Researcher: The target is a bacterial DUF4265 domain-containing protein: MVAVKYDDLSMSFEFVSCAAPTAHNAYVSLDSGKIYWTSEFNDDFDEEIPDDIETSDRYVAIPHKTELGLGRRLALQFVAQELPERYDQVEEFFRRPGAYARFKDLAEREGILEIWYSFEADCVERALRQWCAENGLEVLES

The starting minibinder is: SIAAQFRKVDEFIDSLERQLEEGKITVEEAFRKFLFFLIANPGLKPEVAVRGFRDLDDLLDAHQ

Modeller: All structures and binding effects here are computed predictions, so experiments might show something different.

Researcher: Binder Asp57 touches target Cys18, hydrogen-bonds to the Ala19 backbone and forms a salt bridge with Lys65. Does p.Asp57Ser strengthen binding?

Modeller: No, predicted binding weakens. Serine keeps only the Cys18 contact, probably because it lacks aspartate's charge and reach. Binder Val27 and Glu28 also leave target Pro21, and Glu28 loses its hydrogen bond to target Thr22. The starting design remains the template, the best so far.

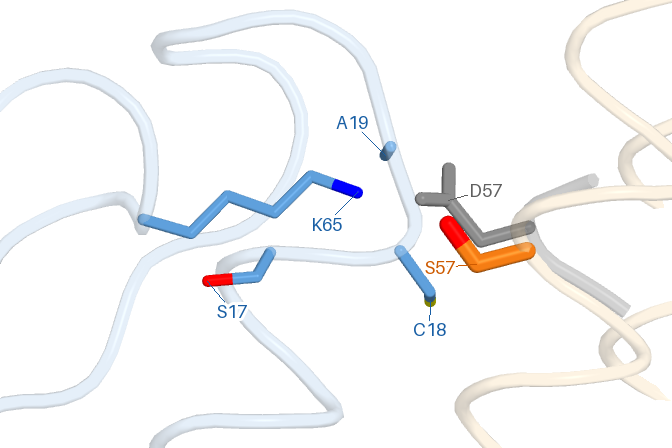
Binder p.Asp57Ser, with the old side chain gray, the new one orange, and target Ser17, Cys18, Ala19 and Lys65 blue. The close-ups each come from a single predicted structure, whose polar contacts are dashed; the text counts only contacts that most of the models share.

Researcher: Binder Glu17, in helix 1, has no steady target contact. Is p.Glu17Arg likely to gain or lose affinity?

Modeller: It is predicted to gain a great deal, and the mutation joins the template. Arginine makes no steady contact either. Elsewhere, binder Phe53 reaches target Trp37 and binder Leu60 reaches target Ala20, while binder Glu28 loses its hydrogen bond to target Thr22. These shifts don't clearly explain so large a gain.

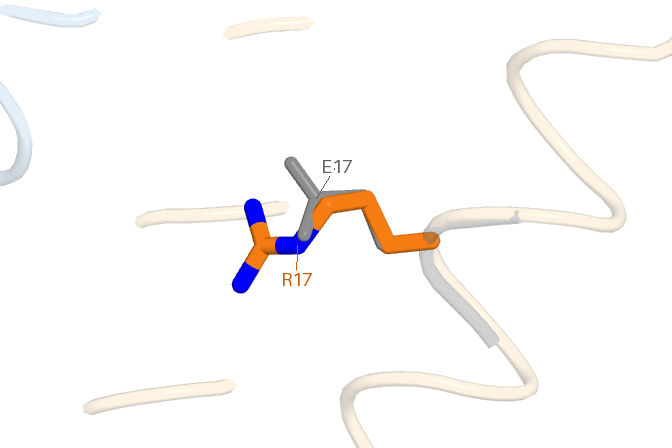
Binder p.Glu17Arg, with no target residue close enough to be drawn.

Researcher: Binder Phe31, in helix 2, nestles among target Phe15, Cys18, Ala20, His24 and Phe41. Is p.Phe31Trp a stronger or weaker binder than the template?

Modeller: Much weaker, by prediction. Tryptophan retains only Cys18 and His24, and binder Leu56 and Leu60 lose their hold on the target loop from Cys18 to Ala20. The larger ring probably fits this pocket poorly.

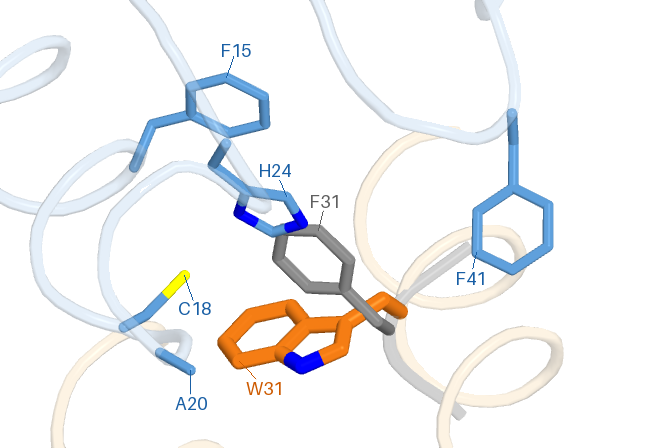
Binder p.Phe31Trp with target Phe15, Cys18, Ala20, His24 and Phe41.

Researcher: Binder Ala49, in helix 3, rests against target Met11. Does p.Ala49Val bring stronger binding?

Modeller: Yes, stronger binding is predicted, and the template now carries Val49 alongside Arg17. Valine still touches target Met11, which gains a contact with binder Pro46 and loses one with binder Phe53. A somewhat larger nonpolar side chain may fill the space beside the flexible methionine better.

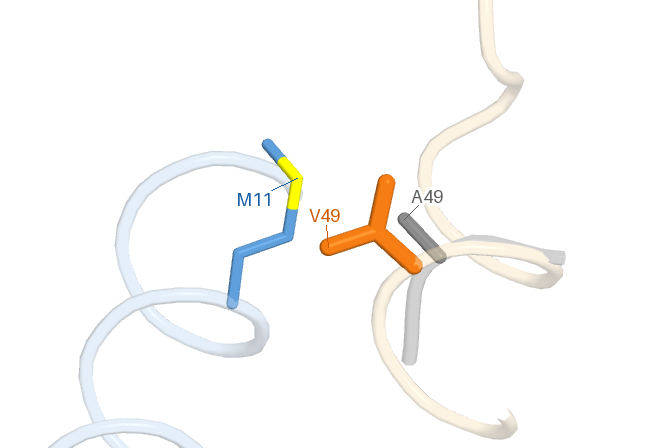
Binder p.Ala49Val beside target Met11.

Researcher: Binder Arg51, also in helix 3, lies against target Tyr117. Should p.Arg51Leu gain or lose affinity?

Modeller: A large loss is expected. The variant cannot be placed reliably on the target, so its contacts are unknown. Arginine's length and charge may suit the tyrosine's surroundings better than leucine does, but that contact alone doesn't explain the size of the loss.

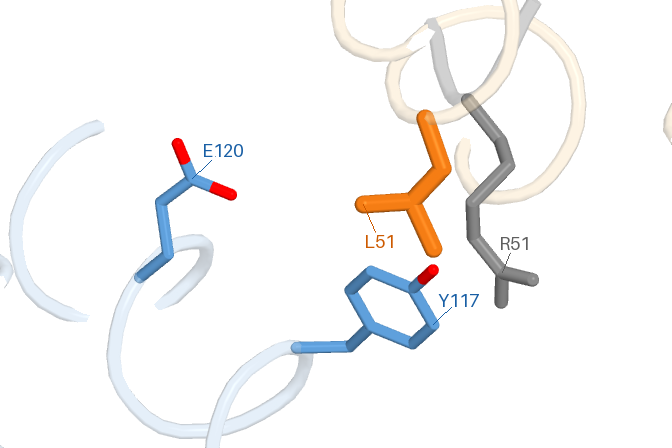
Binder p.Arg51Leu with target Tyr117 and Glu120.

Researcher: Binder Leu60, late in helix 3, covers target Ala19 and Ala20. Is p.Leu60Asp stronger or weaker than the template?

Modeller: Far weaker in the predictions. Aspartate only grazes target Cys18. Binder Phe31 trades target Phe15 for Ala19, and binder Val27 and Glu28 lose target Pro21 and Thr22, respectively. A short, charged side chain is probably a poor partner for these nonpolar alanines.

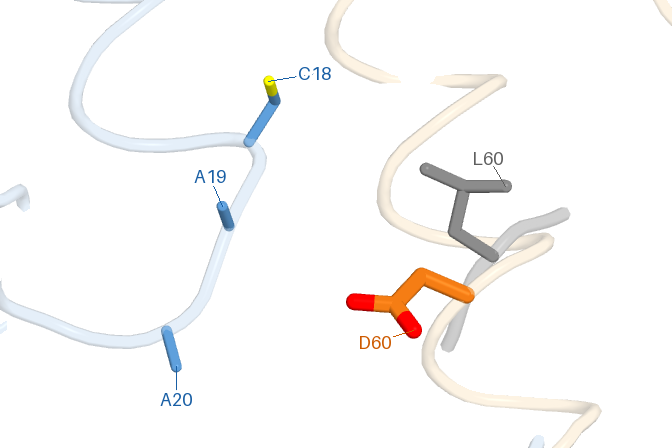
Binder p.Leu60Asp with target Cys18, Ala19 and Ala20.

Researcher: Does p.Leu60Tyr, replacing the same leucine over those alanines, give stronger binding than the template?

Modeller: No, modelled binding weakens, though less than with aspartate. Tyrosine touches target Ala19 and Pro21 but not Ala20, and binder Gln64 loses its hydrogen bond to the target Ala19 backbone. The ring seems to preserve some packing while matching the loop less well than leucine.

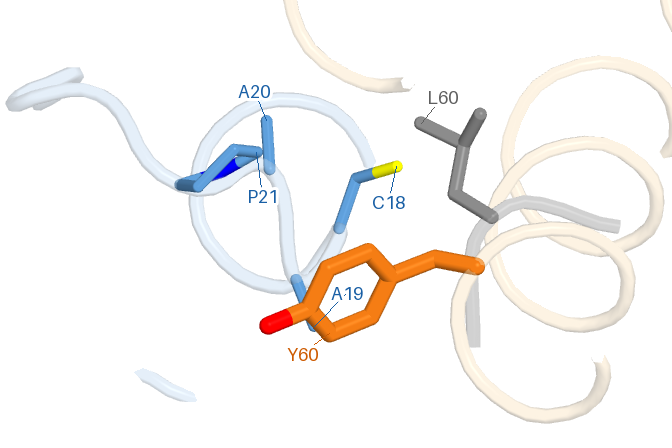
Binder p.Leu60Tyr with target Cys18, Ala19, Ala20 and Pro21.

Researcher: Back at binder Phe31, in the pocket that includes target Phe15, His24 and Phe41, is p.Phe31Ile likely to gain or lose affinity?

Modeller: It is predicted to lose heavily. Isoleucine merely brushes target Cys18, Ala19 and His24, while binder Val27 and Glu28 lose target Pro21 and Thr22. Taken with the tryptophan trial, this suggests that the pocket needs phenylalanine's size and flat shape as well as its hydrophobicity.

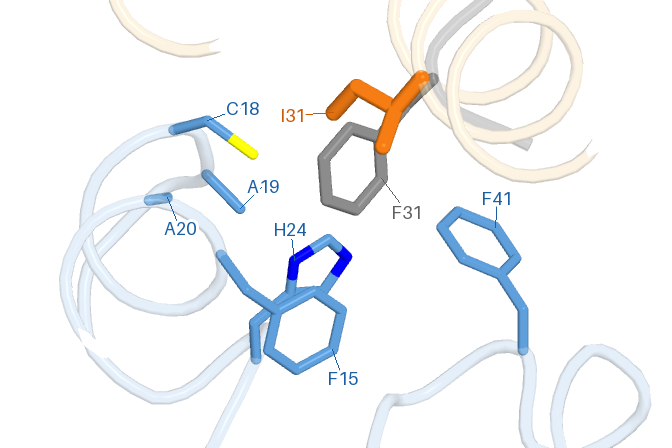
Binder p.Phe31Ile with target Phe15, Cys18, Ala19, Ala20, His24 and Phe41.

Researcher: Binder Leu56, within helix 3, contacts target Cys18. Is p.Leu56Pro a stronger or weaker binder?

Modeller: Much weaker, as computed, with no trustworthy bound arrangement to inspect. Proline lacks the backbone hydrogen needed for helical hydrogen bonding, so it probably distorts the helix that supplies much of the interface.

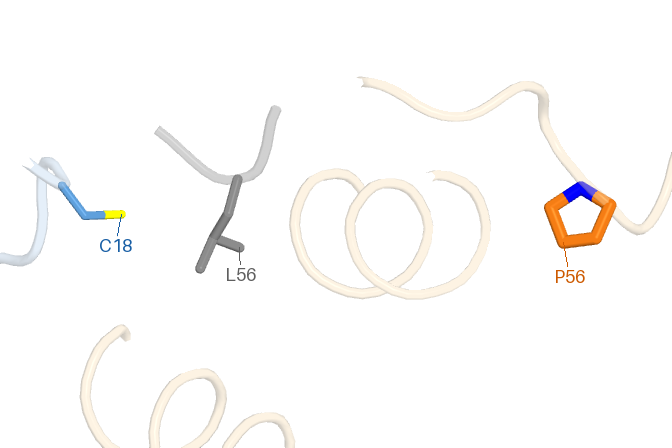
Binder p.Leu56Pro, laid onto the template's pose, beside target Cys18.

Researcher: Binder Phe36, in helix 2, leans on target Asp44 and Phe45. Does p.Phe36Asn strengthen binding?

Modeller: No, predicted binding roughly matches the template, which keeps Phe36. Asparagine has only a glancing contact with Asp44, and binder Glu28 no longer sits near the like charge of target Glu40. Either the ring contributes little, or reduced repulsion may offset its loss.

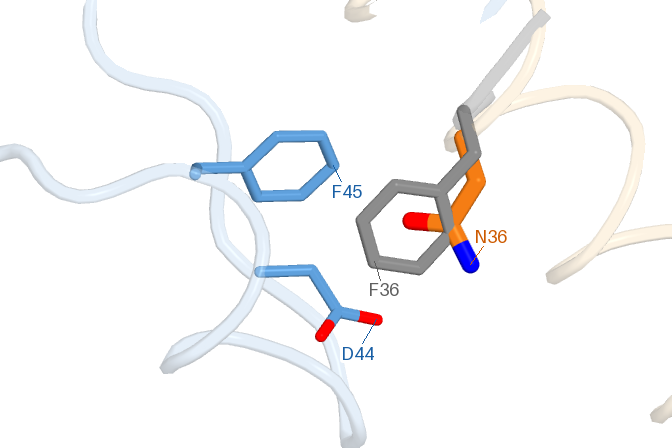
Binder p.Phe36Asn with target Asp44 and Phe45.

Researcher: Its neighbour, binder Leu35, meets target Phe15, Phe41 and Phe45. Would p.Leu35Ile gain or lose affinity?

Modeller: Probably neither; affinity is expected to hold, and Leu35 stays. Isoleucine keeps Phe15 and Phe45 but gives up Phe41. An equally sized nonpolar side chain apparently serves this aromatic cluster about as well.

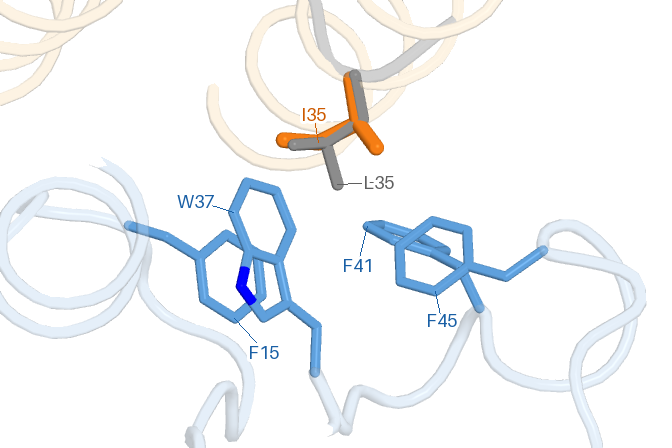
Binder p.Leu35Ile with target Phe15, Trp37, Phe41 and Phe45.

Researcher: Binder Asp58, in helix 3, touches target Tyr100, Ala101 and Lys104, forming a salt bridge with the lysine. Is p.Asp58Ala stronger or weaker?

Modeller: Neither; it is predicted to be about on par, so the template is unchanged. Alanine keeps Tyr100 and Ala101 and loses Lys104. The salt bridge may bring little net benefit, as often happens when water competes for the charges.

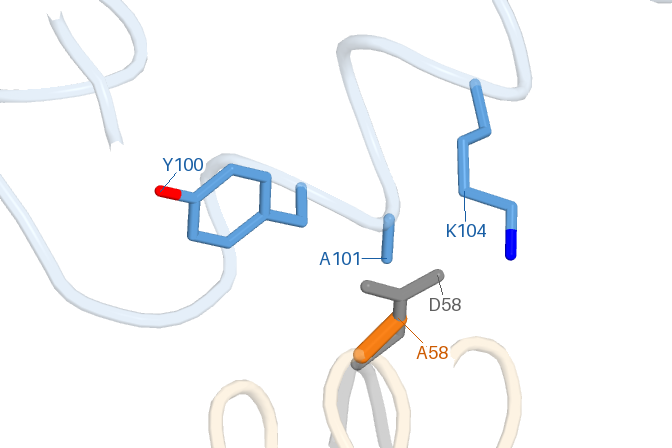
Binder p.Asp58Ala with target Tyr100, Ala101 and Lys104.

Researcher: Binder Glu28, in helix 2, contacts target Thr22 and Phe41 and sits near the similarly charged Glu40. Does p.Glu28Thr bring stronger binding?

Modeller: No, computed binding is about the same, and Glu28 stays. Threonine preserves the packing and removes the pairing of negative charges, which suggests that the repulsion costs little.

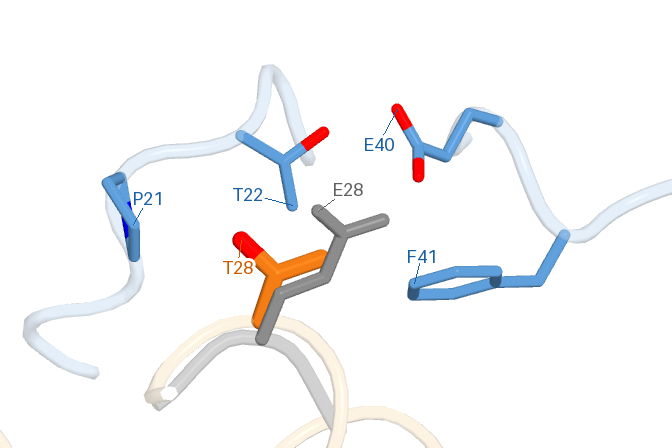
Binder p.Glu28Thr with target Pro21, Thr22, Glu40 and Phe41.

Researcher: Binder Arg54, in helix 3, lies against target Glu14 and Glu120 and forms salt bridges with them. Is p.Arg54Trp likely to gain or lose affinity?

Modeller: A large loss is predicted, and where the variant would sit is uncertain. This acidic patch probably needs a flexible, positively charged partner, whereas tryptophan is bulky and neutral.

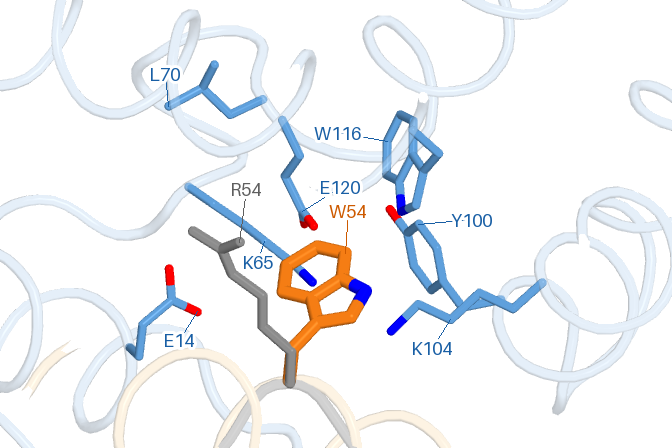
Binder p.Arg54Trp, laid onto the template's pose, with target residues including Glu14, Tyr100, Trp116 and Glu120.

Researcher: Binder Ile39, in helix 2, touches target Phe45. Is p.Ile39Val a stronger or weaker binder?

Modeller: Neither; it is modelled as about level with the template, which retains Ile39. Valine still reaches Phe45, so isoleucine's extra carbon appears dispensable.

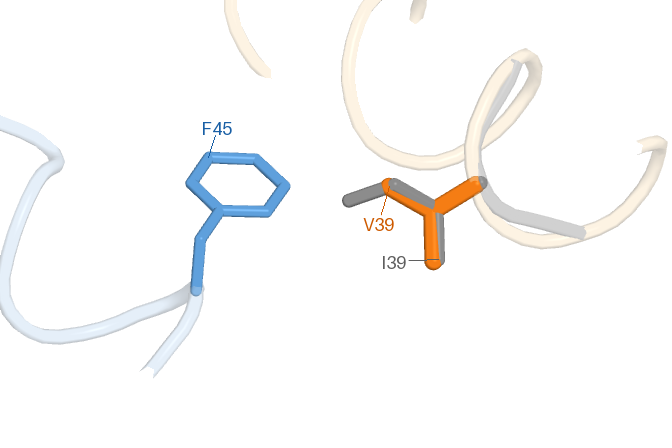
Binder p.Ile39Val beside target Phe45.

Researcher: Returning to binder Leu60 on target Ala19 and Ala20, does p.Leu60Ile strengthen binding?

Modeller: No, predicted binding is about equal, and Leu60 stays. Isoleucine covers the same alanines, although binder Phe53 loses target Cys18 and binder Gln64 loses its hydrogen bond to target Ala19. Set beside aspartate and tyrosine, this points to a preference for a medium-sized aliphatic side chain.

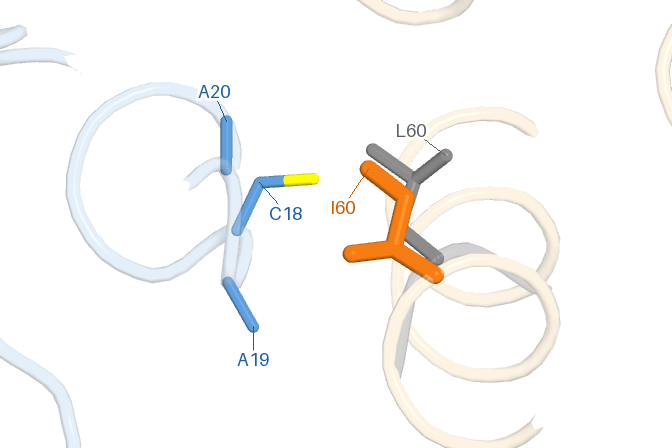
Binder p.Leu60Ile with target Cys18, Ala19 and Ala20.

Researcher: At binder Leu35, among target Phe15, Phe41 and Phe45, would p.Leu35His gain or lose affinity?

Modeller: It is expected to lose a great deal, and no dependable picture of the complex emerges. Since isoleucine is tolerated, the likely cause is the cost of burying histidine's polar ring among phenylalanines, though its shape may matter too.

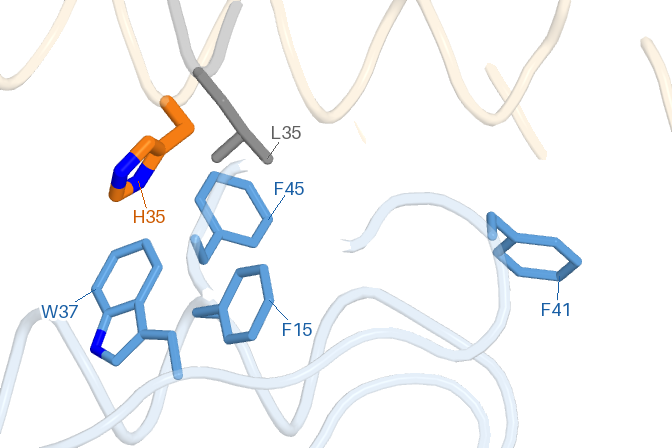
Binder p.Leu35His, laid onto the template's pose, with target Phe15, Trp37, Phe41 and Phe45.

Researcher: Which design ranks best overall?

Modeller: The p.Glu17Arg/p.Ala49Val variant, which is predicted to bind far better than the start and has a confidently modelled interface. Its sequence is: SIAAQFRKVDEFIDSLRRQLEEGKITVEEAFRKFLFFLIANPGLKPEVVVRGFRDLDDLLDAHQ

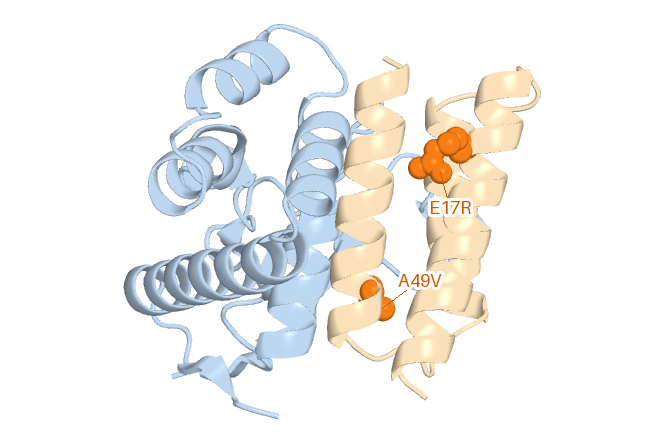
The whole final complex, with the target pale blue, the binder pale orange, and the p.Glu17Arg/p.Ala49Val side chains as orange spheres.

Researcher: What does this target want from a binder?

Modeller: The predictions favor well-fitted nonpolar side chains on binder helices 2 and 3. That means phenylalanine at 31 for the pocket around target Phe15 and His24, leucine or isoleucine at 35 for the target's phenylalanine cluster, and either of those at 60 for target Ala19 and Ala20. Valine is preferred to alanine at 49, against target Met11.

They also favor particular charged residues on the binder: Arg54 for target Glu14 and Glu120, Asp57 for target Lys65 and the Ala19 backbone, and Arg51 beside target Tyr117. Arginine is strongly preferred to glutamate at binder position 17, for reasons the contacts leave unclear. Binder positions 28, 36, 39 and 58 each tolerate the smaller residue tried.

The changes they argue against are tryptophan or isoleucine at 31, histidine at 35, aspartate or tyrosine at 60, proline at 56, serine at 57, and hydrophobic replacements for the arginines at 51 and 54.